# Covering a Greasy Sheet with Acidic Edges: A Binder for an NTF2 Family Protein

The surface that the binder covers is mostly strands, lined with greasy and aromatic side chains, dotted with acids and bordered by loops and a helical stretch. It belongs to a nuclear transport factor 2 family protein from Actinomycetes. What does such a surface ask of a small helical protein laid across it? Every structure and binding effect here is a computed estimate, still to be tested by experiment.

Target sequence: MSFDNEQLIRHLYKVAEDQGGIAFAECFSPEGVFTDMATGRVSRGYDELTKSLEPILETFPDMRRELNNVYVAGDTVIVELTLIATHKGPLPMPGGGVIPPTGIKTETPCCDVFQLKAGKVEVFNCYPEVVVTLAQLGVLSGLGTAVGGDDQGKLV

Starting binder sequence: MSEEEVDKAYDSMTGVTKAQLKVWLKFAEEELKSGKEFRKKLREIKEESKKTGNKEEADEKLKELVDEKQEIPRRQVRKFYEKMKEVEEEEDDN

Structure prediction before any mutation:
Amino acid sequence: MSFDNEQLIRHLYKVAEDQGGIAFAECFSPEGVFTDMATGRVSRGYDELTKSLEPILETFPDMRRELNNVYVAGDTVIVELTLIATHKGPLPMPGGGVIPPTGIKTETPCCDVFQLKAGKVEVFNCYPEVVVTLAQLGVLSGLGTAVGGDDQGKLV
Amino acid sequence: MSEEEVDKAYDSMTGVTKAQLKVWLKFAEEELKSGKEFRKKLREIKEESKKTGNKEEADEKLKELVDEKQEIPRRQVRKFYEKMKEVEEEEDDN
């Protein structure tokens, strides 16, 4: 049986946005793994995957994805996308610290990497460029184009 | 990173010390560079594939890039948390 892996991933994004964690988890194999590579947080298997979106949606309850490029190499799918969201809840930072909600709309570049097998996701690694988010929130001046900068505009 | 940039970020957060924030900002710079390089390589592979029409070669390059991408960020995340723990222990005043 052949699978259209691009359509499987587009379906995964749609159910994550429209239906939530149960439908998201059902796109994975029973031992599937979702990793946020910016923090190292790992969700393994159905029970953890079902709850895996809750922290993100607490911070960004309206998060949506704009897909910019999709690359399919057999059972490997890579997506360049923009995470579009409003900062309505507390944003915890890896290793400590919390940015209180700002109400600011953000557009975060992200790459997602998937390994599929038999129409199910075995591995989903998410690589959000959270530094761009922070620059857009006004936390890190001079990063990217979001806040403008001085001669020291690059991230240290 | 200038002291002014650190102060601005610090004023926007709760529950973090300046020492922890400096560790995070160095990690964030490394993550940004890694992300930009990955996107650049993806687009280069796509552009080369359009010119040659060689999908099999492009697929192989994409798979190799993915394998490389997974290992480097995991190592960076481990180092980040190790450094955060060191800074936290020093701040507890031995």

In the starting model, the binder's helices 2 and 3 do most of the covering. From helix 2, Phe38 and Leu42 lie against the target's Ile78, Cys111, Val113 and Tyr71, while Arg39 and Arg43 pair with the target's Glu129 and Glu80. From helix 3, Leu62 and Val66 share the greasy middle. The binder's loop at Thr14 and Gly15 adds backbone hydrogen bonds to the target's Val98 and Gly97. This design is the first baseline.

## Ala28→Phe / Val77→Leu

Problem: Suppose someone swaps in Ala28→Phe on helix 2 and Val77→Leu on helix 3, enlarging two nonpolar side chains. Would that be an upgrade for binding?

Solution: Yes, a predicted upgrade, and the double mutant becomes the baseline. Ala28 meets only the target's Val131; Phe28 reaches Met93, Pro94, Val130, Val131 and Leu134. Leu77 turns slight contact into firmer contact with the target's Thr39 and Gly40. Greater nonpolar coverage probably helps, but the changes came together, so neither can claim the credit.

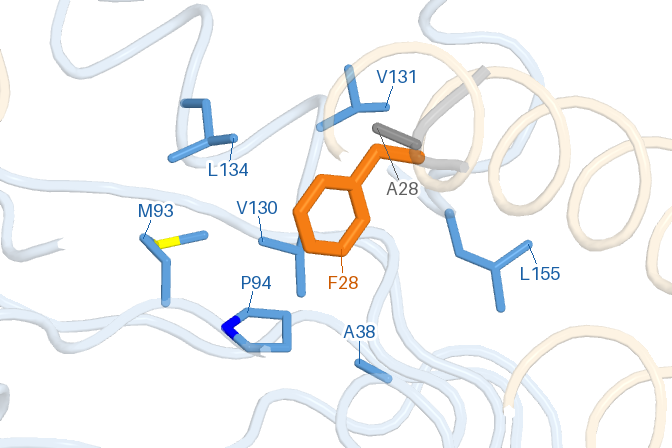
Ala28→Phe near the target's Met93, Pro94, Val130, Val131 and Leu134; the old side chain is gray, the new one orange and the target's residues blue. These views use one predicted model apiece and draw its polar contacts as dashes; the text follows the consensus of the predictions, so the two can differ.

## Glu5→Asp / Pro73→Leu

Problem: Glu5→Asp shortens an acid on helix 1, and Pro73→Leu replaces a proline on helix 3. Should we worry that the pair might wreck binding?

Solution: No, the pair is predicted to leave binding about where it was, and the baseline stands. Asp5, like Glu5, only grazes the target's loop around Gly142. Leu73 keeps its predecessor's contacts with the target's Met37 and Tyr127. Keeping the same neighbors may be why so little changes.

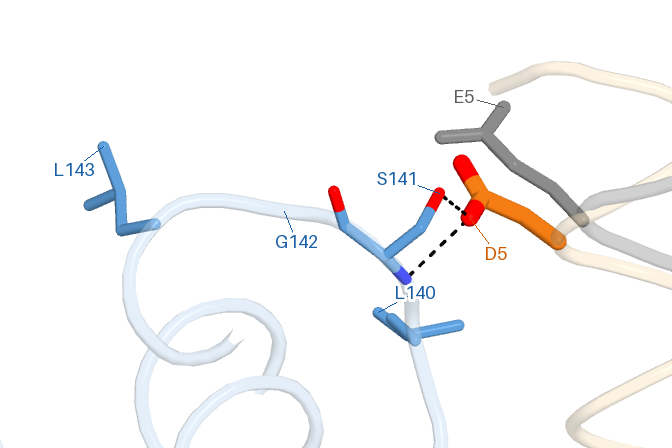
Glu5→Asp near the target's Leu140, Ser141, Gly142 and Leu143.

## Trp24→Thr

Problem: Assess whether Trp24→Thr damages binding to the target. The change, on helix 2, gives up a large aromatic ring for a small polar side chain.

Solution: It doesn't; binding is predicted to improve, and this mutant is the new baseline. Yet Trp24 touches the target's Met93, Pro94 and Leu134, and Thr24 keeps only Pro94. Elsewhere, the binder's Glu5 gains a hydrogen bond to the backbone of the target's Ser141, while Tyr81 loses contact with Pro94 and Gly95. The contacts don't clearly explain the gain; perhaps Phe28, which also covers Met93, Pro94 and Leu134, makes the tryptophan dispensable.

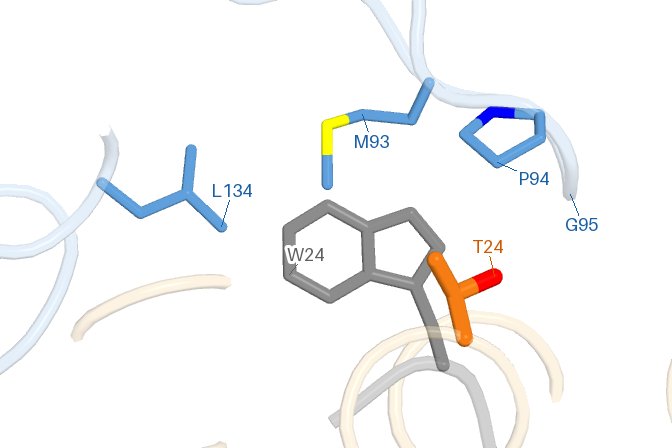
Trp24→Thr near the target's Met93, Pro94, Gly95 and Leu134.

## Glu29→Phe

Problem: Suppose someone swaps in Glu29→Phe, putting an aromatic ring where helix 2 carries an acid. Would that be an upgrade?

Solution: No, more of a wash by prediction, so the baseline stays. Glu29 makes only glancing contact with the target's Val131, and Phe29 rests on it properly. Meanwhile, the binder's Glu5 loses its hydrogen bond and its contact with Ser141. The gain in nonpolar contact may simply be offset by that loss.

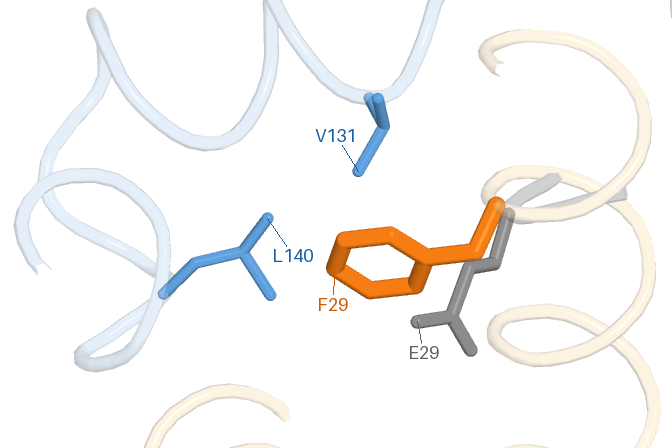
Glu29→Phe near the target's Val131 and Leu140.

## Leu42→Lys

Problem: Leu42→Lys places a positive charge midway along helix 2, within reach of an acid on the target. Is there reason to worry?

Solution: Yes, binding is predicted to worsen, and the change is dropped. Leu42 touches the target's Tyr71, Ile78 and Glu80. Lys42 gains a salt bridge with Glu80 but loses Ile78, and the binder's Phe38 also loses Val113. A likely reason is that burying a charge beside greasy residues costs more than the new salt bridge returns.

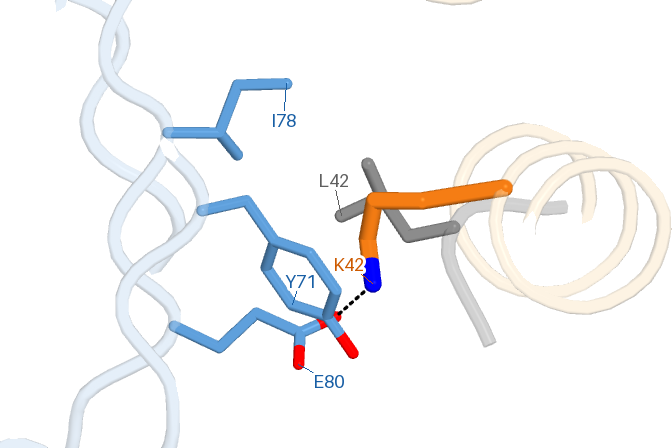
Leu42→Lys near the target's Tyr71, Ile78 and Glu80.

## Leu77→Met / Met84→Leu

Problem: Assess whether Leu77→Met and Met84→Leu, both on helix 3, damage binding. Each exchanges one nonpolar side chain for another.

Solution: They don't; binding is predicted to hold steady, and the baseline is kept. Met77 touches the same target residues as Leu77, namely Met37, Thr39 and Gly40, and Leu84 stays against Gly95 as Met84 does. Similar size and greasiness probably make these side chains interchangeable here.

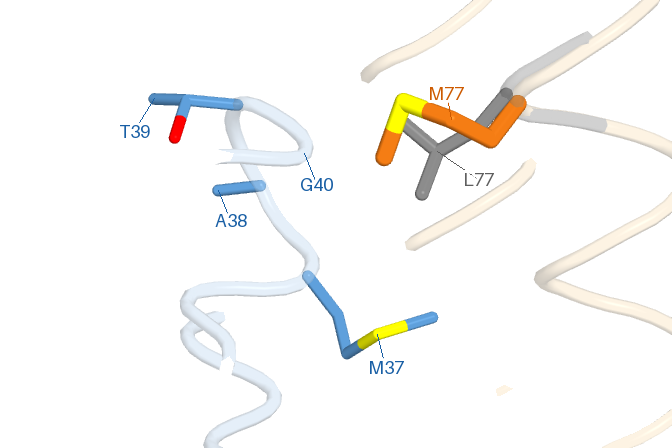
Leu77→Met near the target's Met37, Ala38, Thr39 and Gly40.

## Tyr81→Arg

Problem: Suppose someone swaps in Tyr81→Arg, trading an aromatic side chain near the end of helix 3 for a charged one. An upgrade?

Solution: No, the prediction is a wash, and the baseline remains. The side chain of Tyr81 hydrogen-bonds to the backbone of the target's Thr39; that of Arg81 does the same with neighboring Gly40. One hydrogen bond replacing another is a plausible reason for the tie.

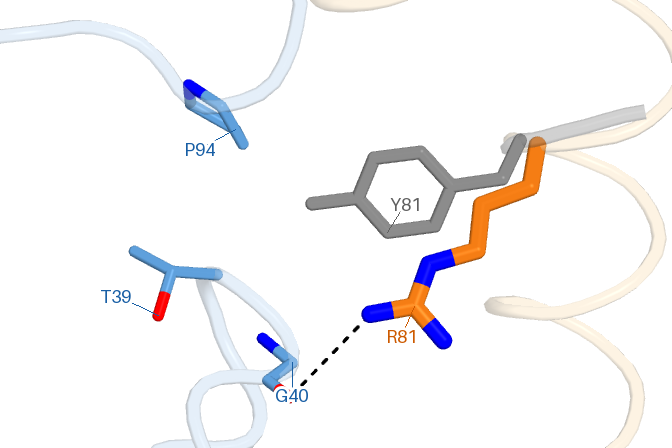
Tyr81→Arg near the target's Thr39, Gly40 and Pro94.

## Pro73→Ser

Problem: Pro73→Ser, on helix 3, puts a small polar side chain in place of the baseline's proline. Might it wreck binding?

Solution: No, it is predicted to enhance it, and the mutant becomes the baseline. Ser73 stays against the target's Tyr127, just as Pro73 does. Nearby, the binder's Gln70 gains a hydrogen bond to the target's Asn125, although Glu5 again loses its contacts with Ser141. The new polar contact from Gln70 may account for the improvement.

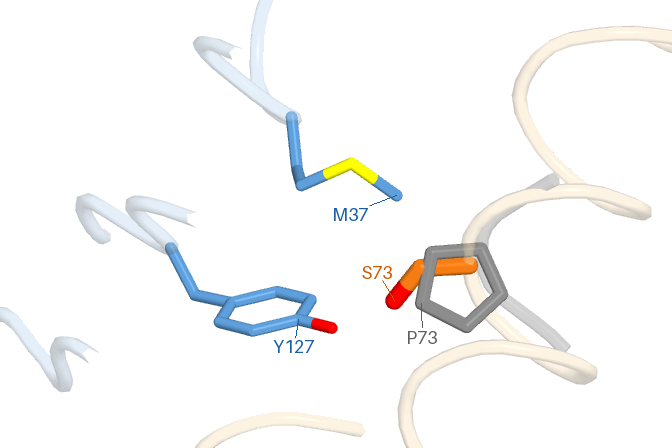
Pro73→Ser near the target's Met37 and Tyr127.

## Arg43→Leu

Problem: Assess whether Arg43→Leu, which removes a positive charge from helix 2, damages binding.

Solution: It doesn't; binding is predicted to be stable, and the baseline carries on. Arg43 forms salt bridges with the target's Glu80 and Asp151, whereas Leu43 only brushes Tyr71. Glu5 regains its contacts with Ser141, which may help cover the loss.

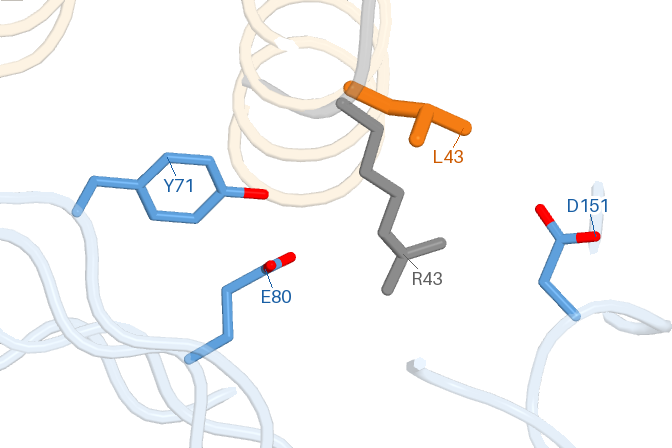
Arg43→Leu near the target's Tyr71, Glu80 and Asp151.

## Lys69→His

Problem: Suppose someone swaps in Lys69→His on helix 3, a ring in place of a long charged chain. Does binding gain?

Solution: No, it is predicted to come out even, and the baseline is unchanged. Both side chains rest against the target's Tyr127, and no other contact shifts. That shared contact probably explains the tie.

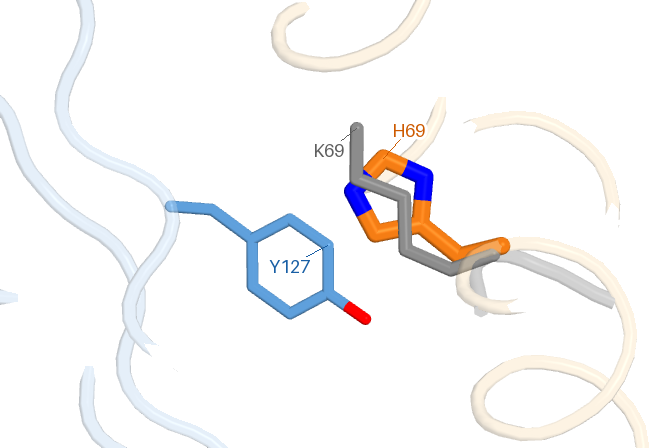
Lys69→His near the target's Tyr127.

## Ser12→His / Lys46→Ala

Problem: Ser12→His enlarges a side chain at the end of helix 1, and Lys46→Ala trims one on helix 2. Should the pair cause concern?

Solution: No, binding is predicted to stay about the same, and the baseline holds. His12 keeps Ser12's contact with the target's Val139 and adds a hydrogen bond to the backbone of Gly138. Ala46 still touches Tyr71, but the binder's Leu62 loses it. Gains and losses may cancel, though the pair can't show which change does what.

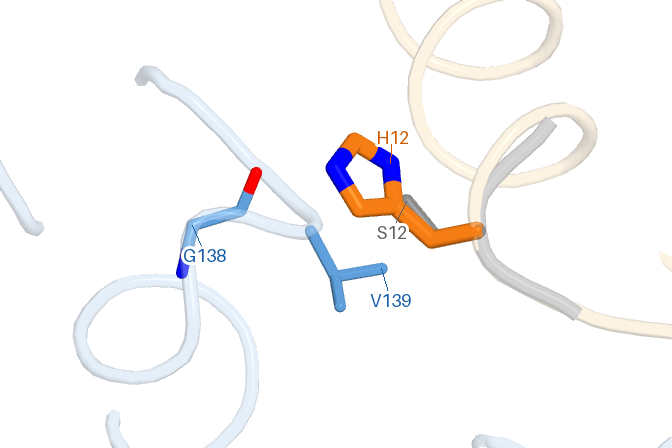
Ser12→His near the target's Gly138 and Val139.

## Ser73→Ala

Problem: Assess whether Ser73→Ala damages binding. The change strips the hydroxyl from the baseline's serine on helix 3.

Solution: It doesn't; predicted binding is stable, and Ser73 stays in the baseline. Ala73 keeps the contact with the target's Tyr127. The hydroxyl is probably not essential, which fits its making no hydrogen bond to the target in the model.

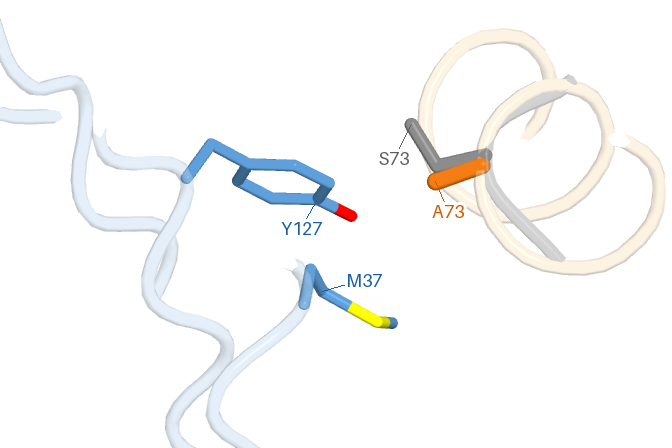
Ser73→Ala near the target's Met37 and Tyr127.

## Lys8→Phe

Problem: Suppose someone swaps in Lys8→Phe, setting an aromatic ring on helix 1 in place of a charge. Is that an upgrade?

Solution: No, about even by prediction, so the baseline stays. Lys8 touches the target's Val139 and Ser141; Phe8 keeps both and adds Leu140. The contacts alone would suggest a gain, and they don't explain why none is predicted.

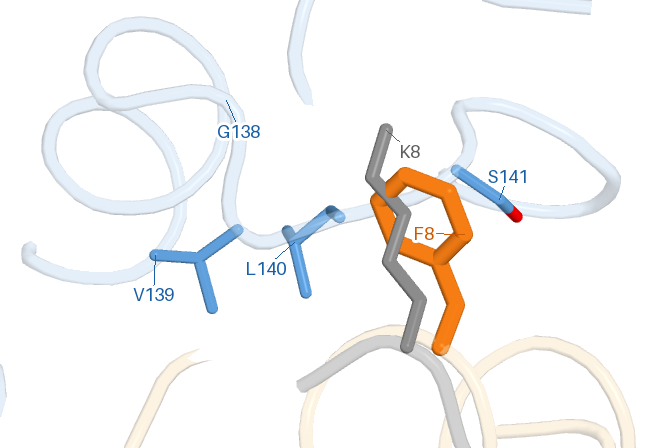
Lys8→Phe near the target's Gly138, Val139, Leu140 and Ser141.

## Ala9→Leu / Glu64→Gln

Problem: Ala9→Leu adds bulk on helix 1, while Glu64→Gln removes a charge on helix 3. Could they spoil binding?

Solution: No, they are predicted to leave it alone, and the baseline is retained. Ala9 has a backbone-to-backbone hydrogen bond with the target's Val139; Leu9 instead lays its side chain on Val139 and Leu140. Position 64 has no steady contact before or after. Nonpolar contact may be standing in for the lost hydrogen bond.

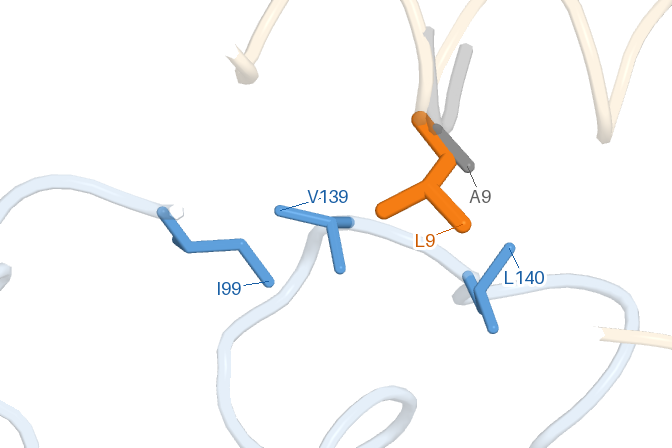
Ala9→Leu near the target's Ile99, Val139 and Leu140.

## Lys69→Gln

Problem: Assess whether Lys69→Gln, which keeps a polar chain on helix 3 but drops its charge, harms binding.

Solution: It doesn't; binding is predicted to be stable, and the baseline is not replaced. Gln69 stays against the target's Tyr127, though the binder's Phe38 loses Ile78. As with His69, the positive charge seems unnecessary here.

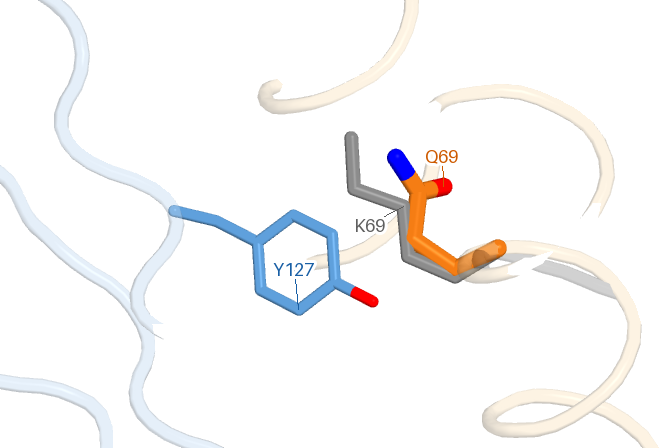
Lys69→Gln near the target's Tyr127.

## The Best Design

The best design is the baseline that carries Thr24, Phe28, Ser73 and Leu77. It is predicted to bind far better than the starting design.

Final binder sequence: MSEEEVDKAYDSMTGVTKAQLKVTLKFFEEELKSGKEFRKKLREIKEESKKTGNKEEADEKLKELVDEKQEISRRQLRKFYEKMKEVEEEEDDN

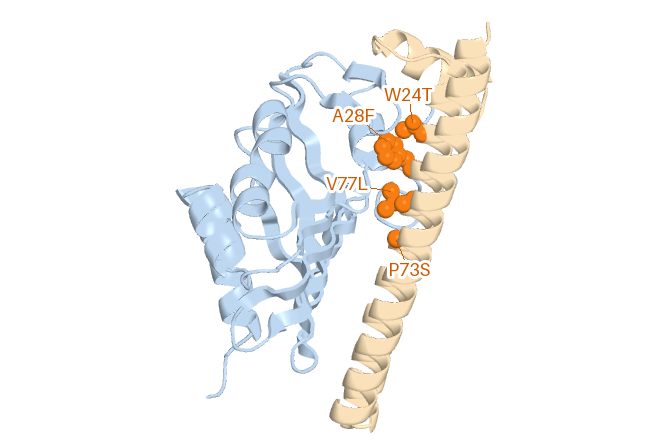
The whole final complex, with the target pale blue, the binder pale orange and the side chains that differ from the start shown as orange spheres.

## What This Target Wants from a Binder

The predictions favor a nonpolar side chain at position 42, against the target's Tyr71 and Ile78. Lysine is the one change there predicted to hurt, even with Glu80 close enough to pair with. Phe38, Leu62 and Val66 cover the same greasy region, and keeping them nonpolar is a sensible extension, though none was varied.

Phenylalanine at 28 and leucine at 77 look favorable, but they arrived together, so their separate worth is unknown. Methionine also seems to serve at 77. With Phe28 in place, threonine is preferred to tryptophan at 24, so bulk isn't automatically better.

At 73, serine is predicted to beat proline, and alanine does about as well as serine; what matters is probably not the hydroxyl. Leucine there showed no gain over proline, but it was tried alongside another change.

Other positions look tolerant. Lysine, histidine and glutamine all serve at 69 beside Tyr127, and tyrosine or arginine at 81 can each hydrogen-bond to the target's backbone. Even Arg43, with two salt bridges, can become leucine at little predicted cost. The advice, then, is to protect the greasy center first, avoid placing a charge at 42, and not count on a new contact or salt bridge alone to strengthen binding.